# Substitutions in an antibody Fv against KorA

The target was the bacterial protein KorA, or possibly one domain of it. All effects on binding were estimated from computed structures, and none was tested experimentally.

Target sequence: MKMIEQNSVDIAFSQKAAREITVVMRSKREWYFTFIADDPVTGKPNKYTLLTQRGKLRTWADPKYLFKFLHERGVIYGNFKLNQDEKHETNKYSSNSSP

Starting Fv: VH: QVQLVQSGAEVKKPGASVKVSCKAFGYIFTAYSIHWVRQAPGQGLEWVGWIKTDDGSTRYAQKFQGRVTMTRDTSISTAYMELSRLRSDDTAVYYCARSIIIYRPYFDSWGQGTMVTVSS VL: DIQMTQSPSSVSASVGDRVTIACQASQYIRFALNWYQQRPGKAPQLLIYKASTLHSGVPSRFSGSGSGTDFTLTINSLQPEDFATYYCQQSRSVPYTFGGGTKLEIK

A model of the two together, with the target as the first chain:
């Protein structure tokens, strides 16, 4: 996952180069987003996220402000991961406890 | 304020090597690539190559392949270009410039240039 | 490699004039075209990227147009600081080649 500054995020969104925009809940007070874009040289997909000016992952405590940030940049749909790790279904025996 | 500051002018003899530095200020160094462009006296601009500062991967123009090495040190936000087996036609101002890594490159900030003179 | 041909190689004009500079790519590059200004003794500076998008802080008298292979930089109402050399650059594929430059001189 590559971390980029807001100017680069803004260009990716305005140029329609971003896809699979995903809001991630790392914890109840720690939300961020990722997206996929193709490397302009290799053509291979890379996953990107936003850095702060201090070089840390940009997070939001209240997801309302993250959604506002995305909406202001033309995002009208996307994905959610409400747990840090992708929850694979708990296999073939999960939820089979129903009578 | 974004700024790229390059090392000072160099005078070299044919066959020698030169290493030019480019120190970045005012932005997250690993969030942008560094490109190197040269300009011979009275001539136009010629792209030499680029380095992705986050992982160190490089691409060089074919005419420099085998003679140029681009590196970086992320702990001091500095990129380097080393050109070996210098010839008189390598005499030029060498610029570093940064570009975004997510879209087609454009060079939105340039260093001041480093004059490299190759003379016998 | 994609060759970039600029015309004219030089132009003389007066303050207040309108100037157009042409740039042609040897292959289709859609919108992957940048313009730079270089004042004497200085590093180049970005004017325009994606053929027509003005870089932040660039005066509105500069404009870019074109797509595919044929592109134009237009400078309206020339100012004293606009007398410089202008370069186009394709950004579609490595090596990211430049045009030969157009020197804009005071008449």

Binder residues carry H: for the heavy chain or L: for the light chain, and residues without a prefix belong to KorA. Numbering is sequential along each chain and follows no antibody scheme.

The starting design set CDR-H3 against a target helix and neighbouring strands. H:Ile102 lay among Ser8, Ala12, Phe35, Ala37 and Tyr48, while H:Ile100, H:Tyr103 and H:Tyr106 gathered around Ile11. CDR-H1 hydrogen-bonded to Glu5, CDR-H2 formed salt bridges with Lys2 and Asp39, and the light chain reached Gln15.

1. The first round combined H:I28T/H:D54E/H:I100L. H:Ile28 had touched Glu5, Leu51 and Gly55, H:Asp54 had paired with Lys2, and H:Ile100 had rested on Ile11. The variant scored far below the start, which remained the running best. It could not be placed reliably on the target, so no contacts pointed to a culprit.

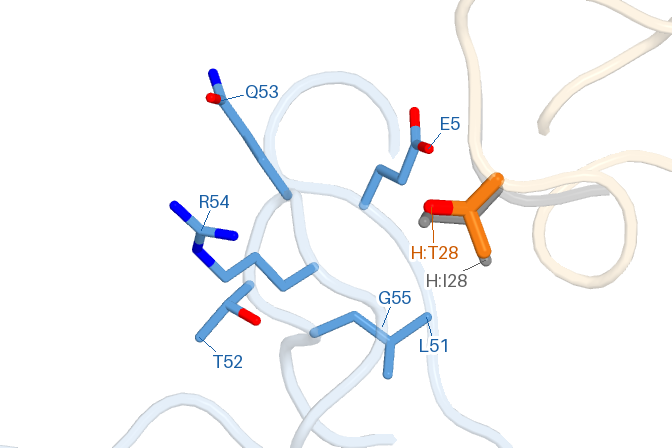
H:I28T laid onto the starting pose near target Glu5, Leu51 and Gly55, with the old side chain gray, the new one orange and target residues blue. Here and below, any dashes link polar atoms that lie close in one sampled model; the text counts only contacts that most of the models share.

2. L:Y96F removed the hydroxyl from a CDR-L3 tyrosine that had only grazed Val41. The modelled interface improved, and the substitution was carried forward. L:Phe96 packed against Val41, and H:Ile101 gained contacts with Lys2 and Tyr48, including a backbone hydrogen bond to the latter. A wholly nonpolar ring probably suited the valine, whose side chain offers a hydroxyl no partner.

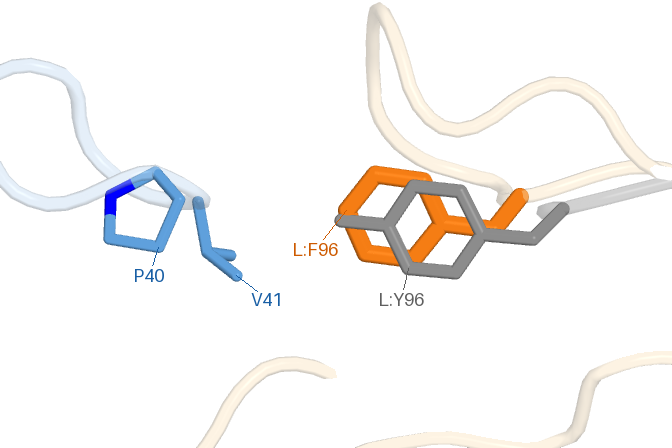
L:Y96F beside target Pro40 and Val41.

3. H:I28Q/H:R59I/H:R104Y altered all three heavy-chain CDRs. H:Ile28 had lain against Leu51 and Gly55, H:Arg59 had contacted Val41, and H:Arg104 had brushed Pro40. This was a far poorer predicted binder than the running best and was dropped. No dependable pose emerged, leaving the cause unresolved.

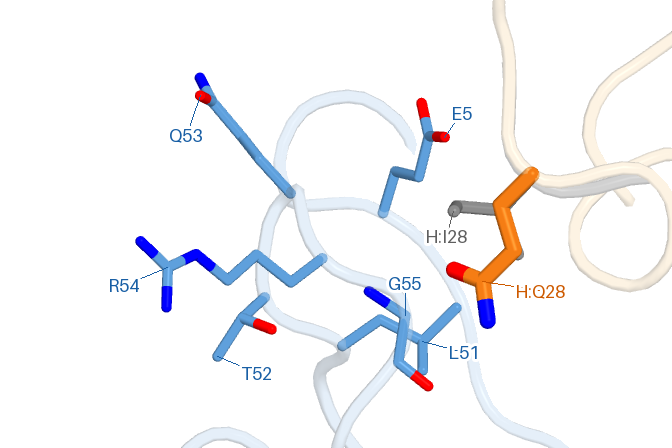
H:I28Q laid onto the earlier pose, near target Glu5, Leu51 and Gly55.

4. L:F31S put a small polar residue in place of a CDR-L1 phenylalanine that had made no consistent contact with KorA. The variant scored above the running best and replaced it. Serine made no lasting contact either, so the contacts did not explain the gain.

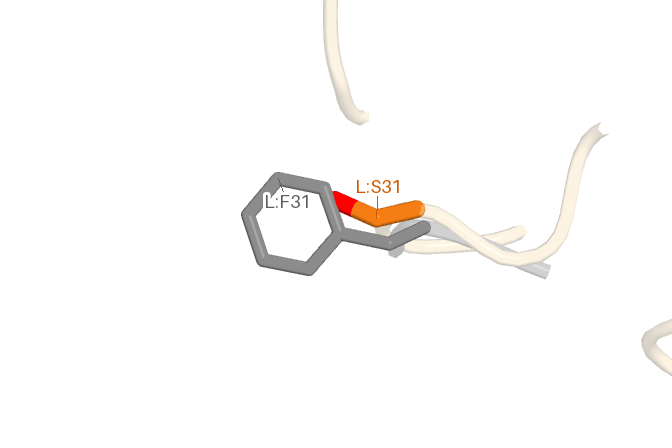
L:F31S, with no target residue close enough to draw.

5. H:Y103F changed a CDR-H3 tyrosine that had packed against Ile11 and Gln15 and hydrogen-bonded to the latter. The modelled interface deteriorated, and tyrosine stayed. Phenylalanine kept the packing but could not form the bond, and H:Tyr106 lost touch with Ile11. The hydroxyl probably helped secure the loop against the helix.

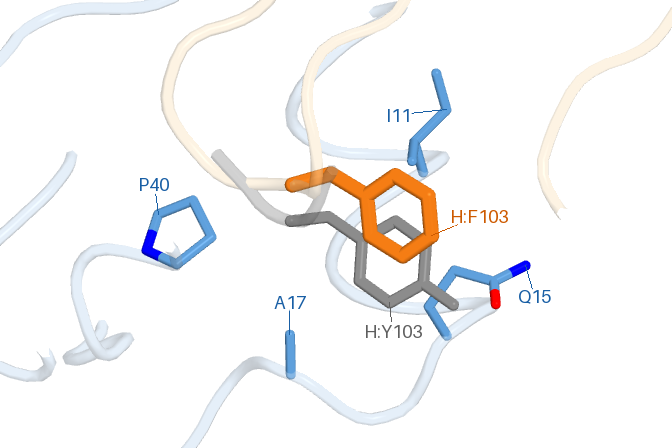
H:Y103F with target Ile11, Gln15 and Ala17.

6. L:Y49M replaced a framework tyrosine with no persistent target contact. The variant scored about level with the running best and was not adopted. Methionine likewise stayed out of the interface, and a new hydrogen bond from H:Tyr32 to Asn7 brought no evident benefit.

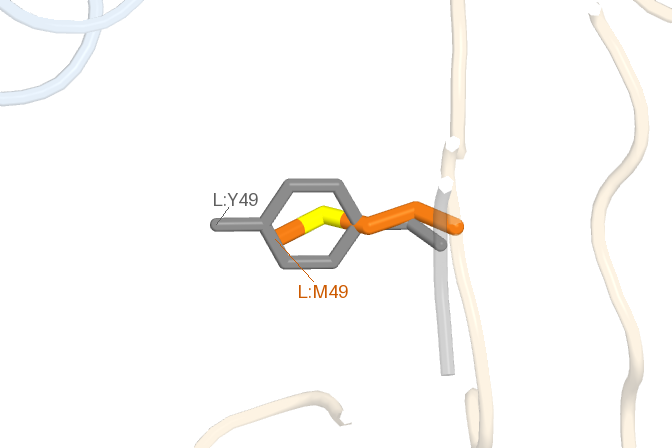
L:Y49M, with no target residue within drawing range.

7. Next came H:A31N/H:I100L/H:Y103I. H:Ala31 had skimmed Met3, Ile4, Glu5 and Leu51, while the other two residues had contacted Ile11, with H:Tyr103 also bonding to Gln15. The result, a poorer predicted binder, was set aside. H:Asn31 bonded to the Met3 backbone and touched Ile4, H:Leu100 reached Ser8 as well as Ile11, and H:Ile103 kept only packing against Gln15. The pose shifted, and H:Ile28 and H:Tyr32 lost their hydrogen bonds to Glu5. The losses seemingly outweighed the new contacts, though no single substitution could be blamed.

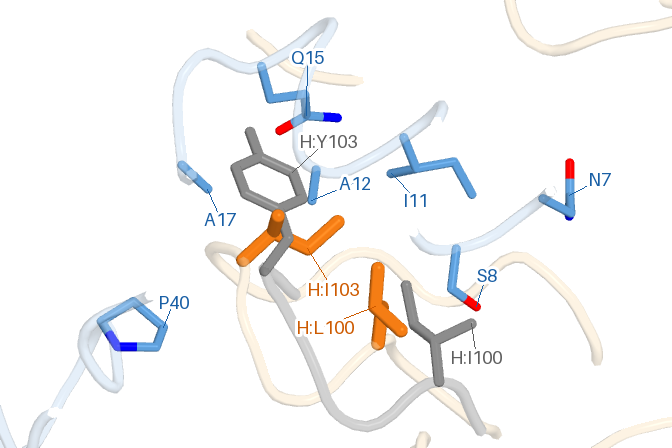
H:Y103I and H:I100L with target Ser8, Ile11 and Gln15.

8. H:K52T removed a CDR-H2 lysine that had formed a salt bridge with Asp39 while lying near the like charge of Lys2. The modelled interface improved, giving a new running best. H:Thr52 hydrogen-bonded to Lys2 and H:Trp50 reached Thr42, although the backbone bond between H:Ile28 and Glu5 disappeared. Relieving the repulsion was probably worth more than the salt bridge: a charged side chain has to suit all its neighbours.

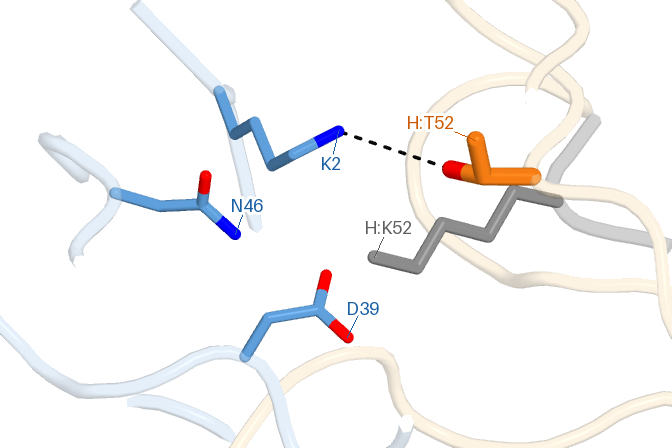
H:K52T with target Lys2, Asp39 and Asn46.

9. H:W50M/H:R59N/L:K50Y changed two patches. In CDR-H2, H:Trp50 and H:Arg59 had both covered Val41 and Thr42, while L:Lys50 in CDR-L2 had leaned on Gln15. The variant scored far above the running best, and all three substitutions were kept. H:Met50 and H:Asn59 retained Val41 but released Thr42, and L:Tyr50 spanned Ile11 and Gln15. H:Tyr103 reached Ala17, H:Tyr106 bonded to Asn7, and H:Ile28 regained its bond to Glu5, while H:Ile101 lost its packing against Tyr48. Broader coverage of the helix may have helped, but this round could not apportion the credit.

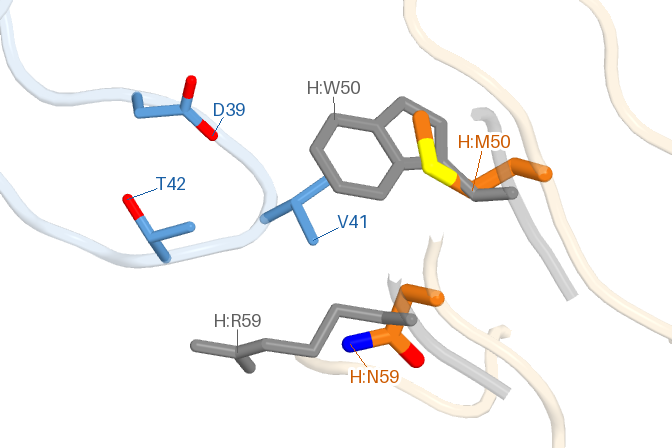
H:W50M and H:R59N with target Asp39, Val41 and Thr42.

10. H:Y32V shortened a CDR-H1 residue that had both packed against Glu5 and hydrogen-bonded to it. Predicted binding was far poorer, so tyrosine remained. The variant had no trustworthy pose. Valine presumably lacked both the reach and the hydrogen-bond donor to engage the glutamate.

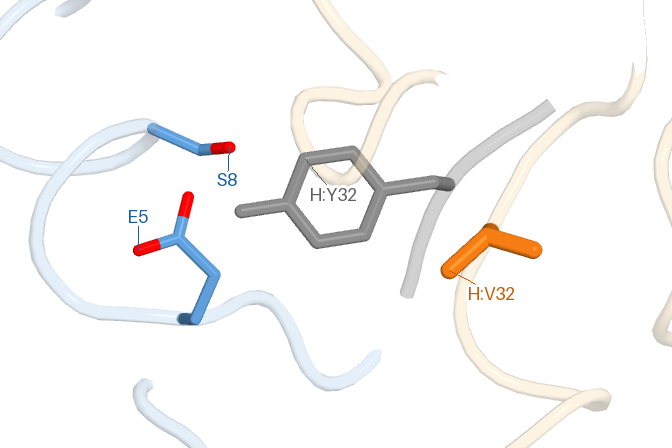
H:Y32V with target Glu5 and Ser8.

11. H:T30M/H:I100Q/H:I102L followed. H:Thr30 had scarcely met Met3, H:Ile100 had touched Ile11, and H:Ile102 had nestled among Ile4, Ser8, Ala12, Phe35, Ala37 and Tyr48. The modelled interface deteriorated sharply, and the set was discarded. H:Met30 reached Lys92 and Tyr93, and H:Gln100 stayed on Ile11, but H:Leu102 lost Ser8 and Ala37. Neighbouring H:Ile101 lost its Lys2 contact and its bond to Tyr48. Leucine branches farther from the backbone than isoleucine and may have fitted this pocket less well, although the other substitutions could also have been responsible.

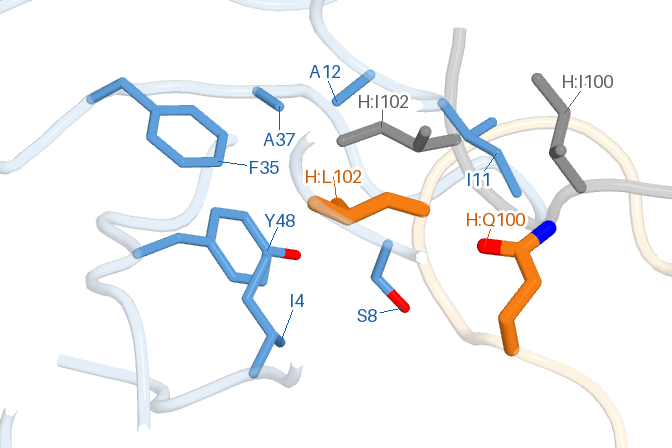
H:I102L and H:I100Q with target Ser8, Ile11, Phe35, Ala37 and Tyr48.

12. H:I28T was now tried alone. The isoleucine had contacted Leu51 and Gly55 and made a backbone hydrogen bond to Glu5. Predicted binding was essentially unchanged, and the running best stood. Threonine kept Leu51 and the bond but lost Gly55, while L:Tyr50 slipped off Gln15. This tolerance suggested that H:I28T alone had not caused the fall in round 1, though the surrounding sequence had since changed.

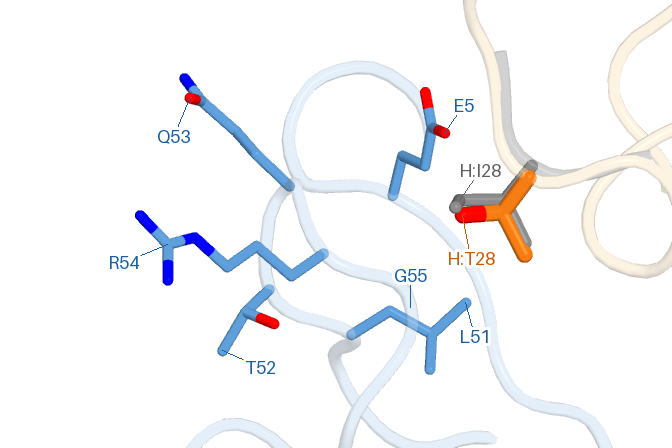
H:I28T with target Glu5, Leu51 and Gly55.

13. H:P105V exchanged a CDR-H3 proline that had rested against Pro40. The two designs scored about the same, and proline was retained. Valine made the same contact, suggesting that a compact nonpolar side chain sufficed without proline's backbone constraint.

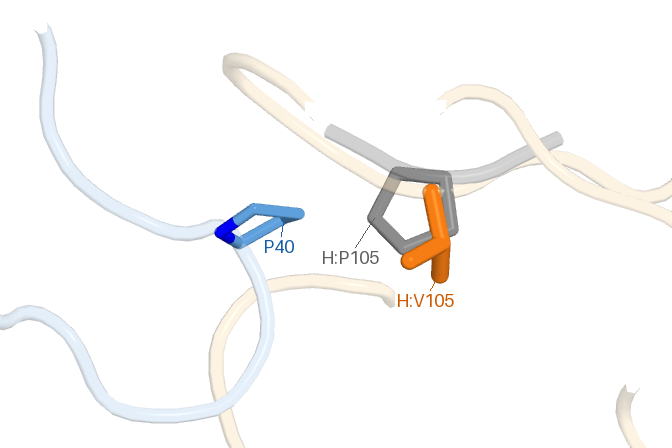
H:P105V beside target Pro40.

14. L:Y50K restored the original lysine where tyrosine had covered Ile11 and Gln15. It scored below the running best and was rejected. Lysine touched only Gln15, and both the H:Tyr103 contact with Ala17 and the H:Tyr106 bond to Asn7 vanished. This reversal isolated L:Tyr50 as a contributor to round 9, probably because its ring covered Ile11 and supported CDR-H3.

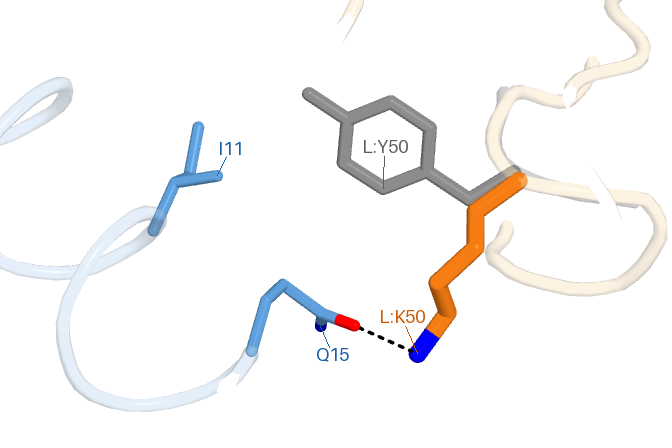
L:Y50K with target Ile11 and Gln15.

15. L:V94N placed an amide at a CDR-L3 position that had only just reached Val41. The modelled interface was neither better nor worse, so valine stayed. L:Asn94 packed against Val41 and bonded to its backbone, but H:Ile28 lost its Glu5 bond and L:Tyr50 its Gln15 contact. The gains and losses may have cancelled.

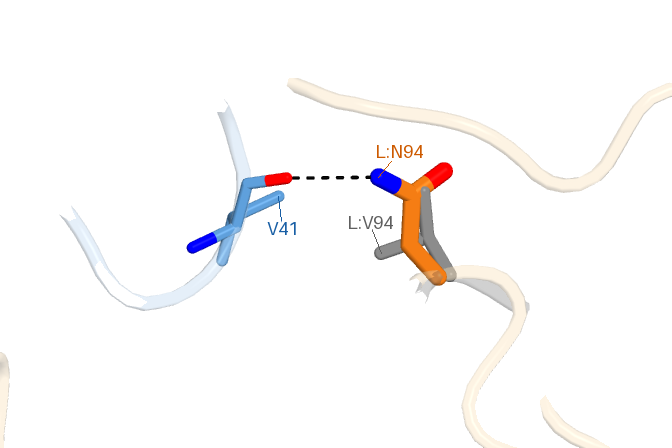
L:V94N beside target Val41.

16. H:Y103L replaced the tyrosine that by now touched Ile11, Gln15 and Ala17 and hydrogen-bonded to Gln15. The variant was a far poorer predicted binder and was not kept. Leucine contacted Ile11, Ala12 and Gln15 without the bond. Elsewhere, H:Asn59 left Val41, H:Ile100 left Ile11, and H:Ile101 lost its bond to Tyr48. Taken with the milder decline for phenylalanine, this suggested that both ring and hydroxyl mattered.

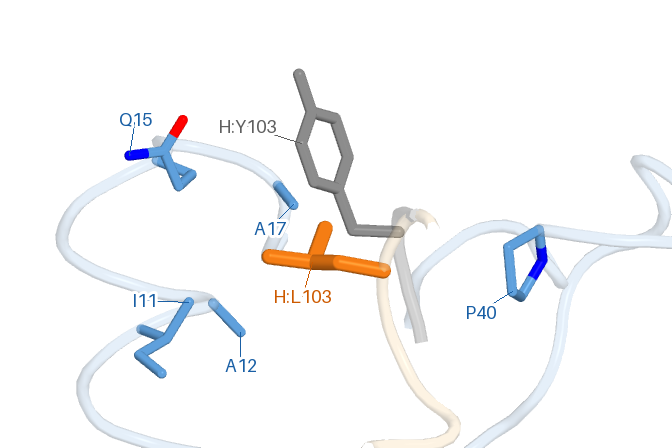
H:Y103L with target Ile11, Ala12, Gln15 and Ala17, the old binder laid onto the new pose.

17. H:Y106F took the hydroxyl from a CDR-H3 tyrosine that had bonded to Asn7 and packed against Ile11. The variant scored on a par with the running best, which was retained. Phenylalanine held Ile11 but gave up the Asn7 bond, and H:Ile28 lost its bond to Glu5. Here the ring appeared to do most of the work.

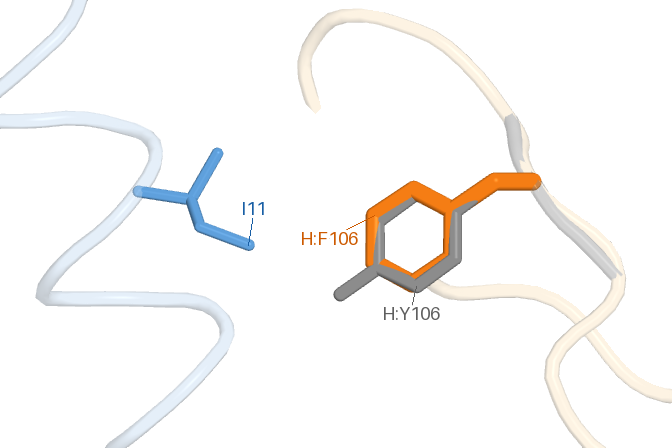
H:Y106F beside target Ile11, the old binder laid onto the new pose.

The best design overall came from round 9 and carried H:W50M/H:K52T/H:R59N/L:F31S/L:K50Y/L:Y96F. It was a far better predicted binder than the start, with a confidently modelled interface.

Final Fv: VH: QVQLVQSGAEVKKPGASVKVSCKAFGYIFTAYSIHWVRQAPGQGLEWVGMITTDDGSTNYAQKFQGRVTMTRDTSISTAYMELSRLRSDDTAVYYCARSIIIYRPYFDSWGQGTMVTVSS VL: DIQMTQSPSSVSASVGDRVTIACQASQYIRSALNWYQQRPGKAPQLLIYYASTLHSGVPSRFSGSGSGTDFTLTINSLQPEDFATYYCQQSRSVPFTFGGGTKLEIK

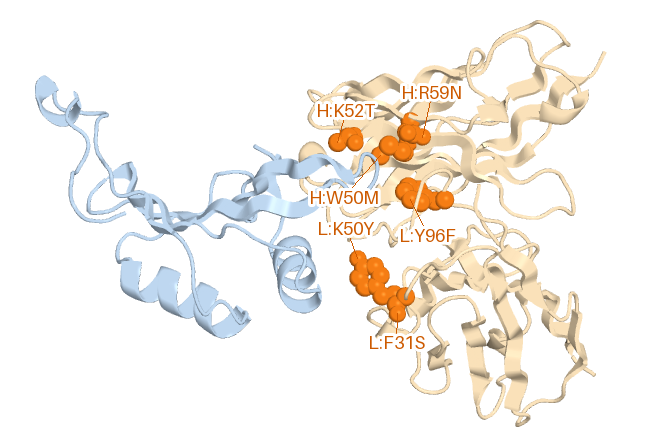
The final complex, with KorA pale blue, the binder pale orange and side chains that differ from the start as orange spheres.

Against KorA, the predictions favored a hydrophobic CDR-H3, with isoleucines at H:100 to H:102 covering Ile4, Ile11 and the pocket by Phe35 and Tyr48, although none of these was varied alone. They favored tyrosine at H:103 and L:50 along the helix bearing Ile11 and Gln15, and at H:32 against Glu5. Near Lys2, neutral threonine at H:52 was preferred alongside the salt bridges from H:Asp54 and H:Asp55. Val41 suited a nonpolar ring at L:96, and serine at L:31 helped for no visible reason. H:28, H:105, H:106, L:49 and L:94 each tolerated an alternative. The changes to avoid, by these predictions, were placing positive charge beside Lys2, removing the hydroxyl of H:Tyr103, and giving up the aromatic side chains at H:32, H:103 or L:50.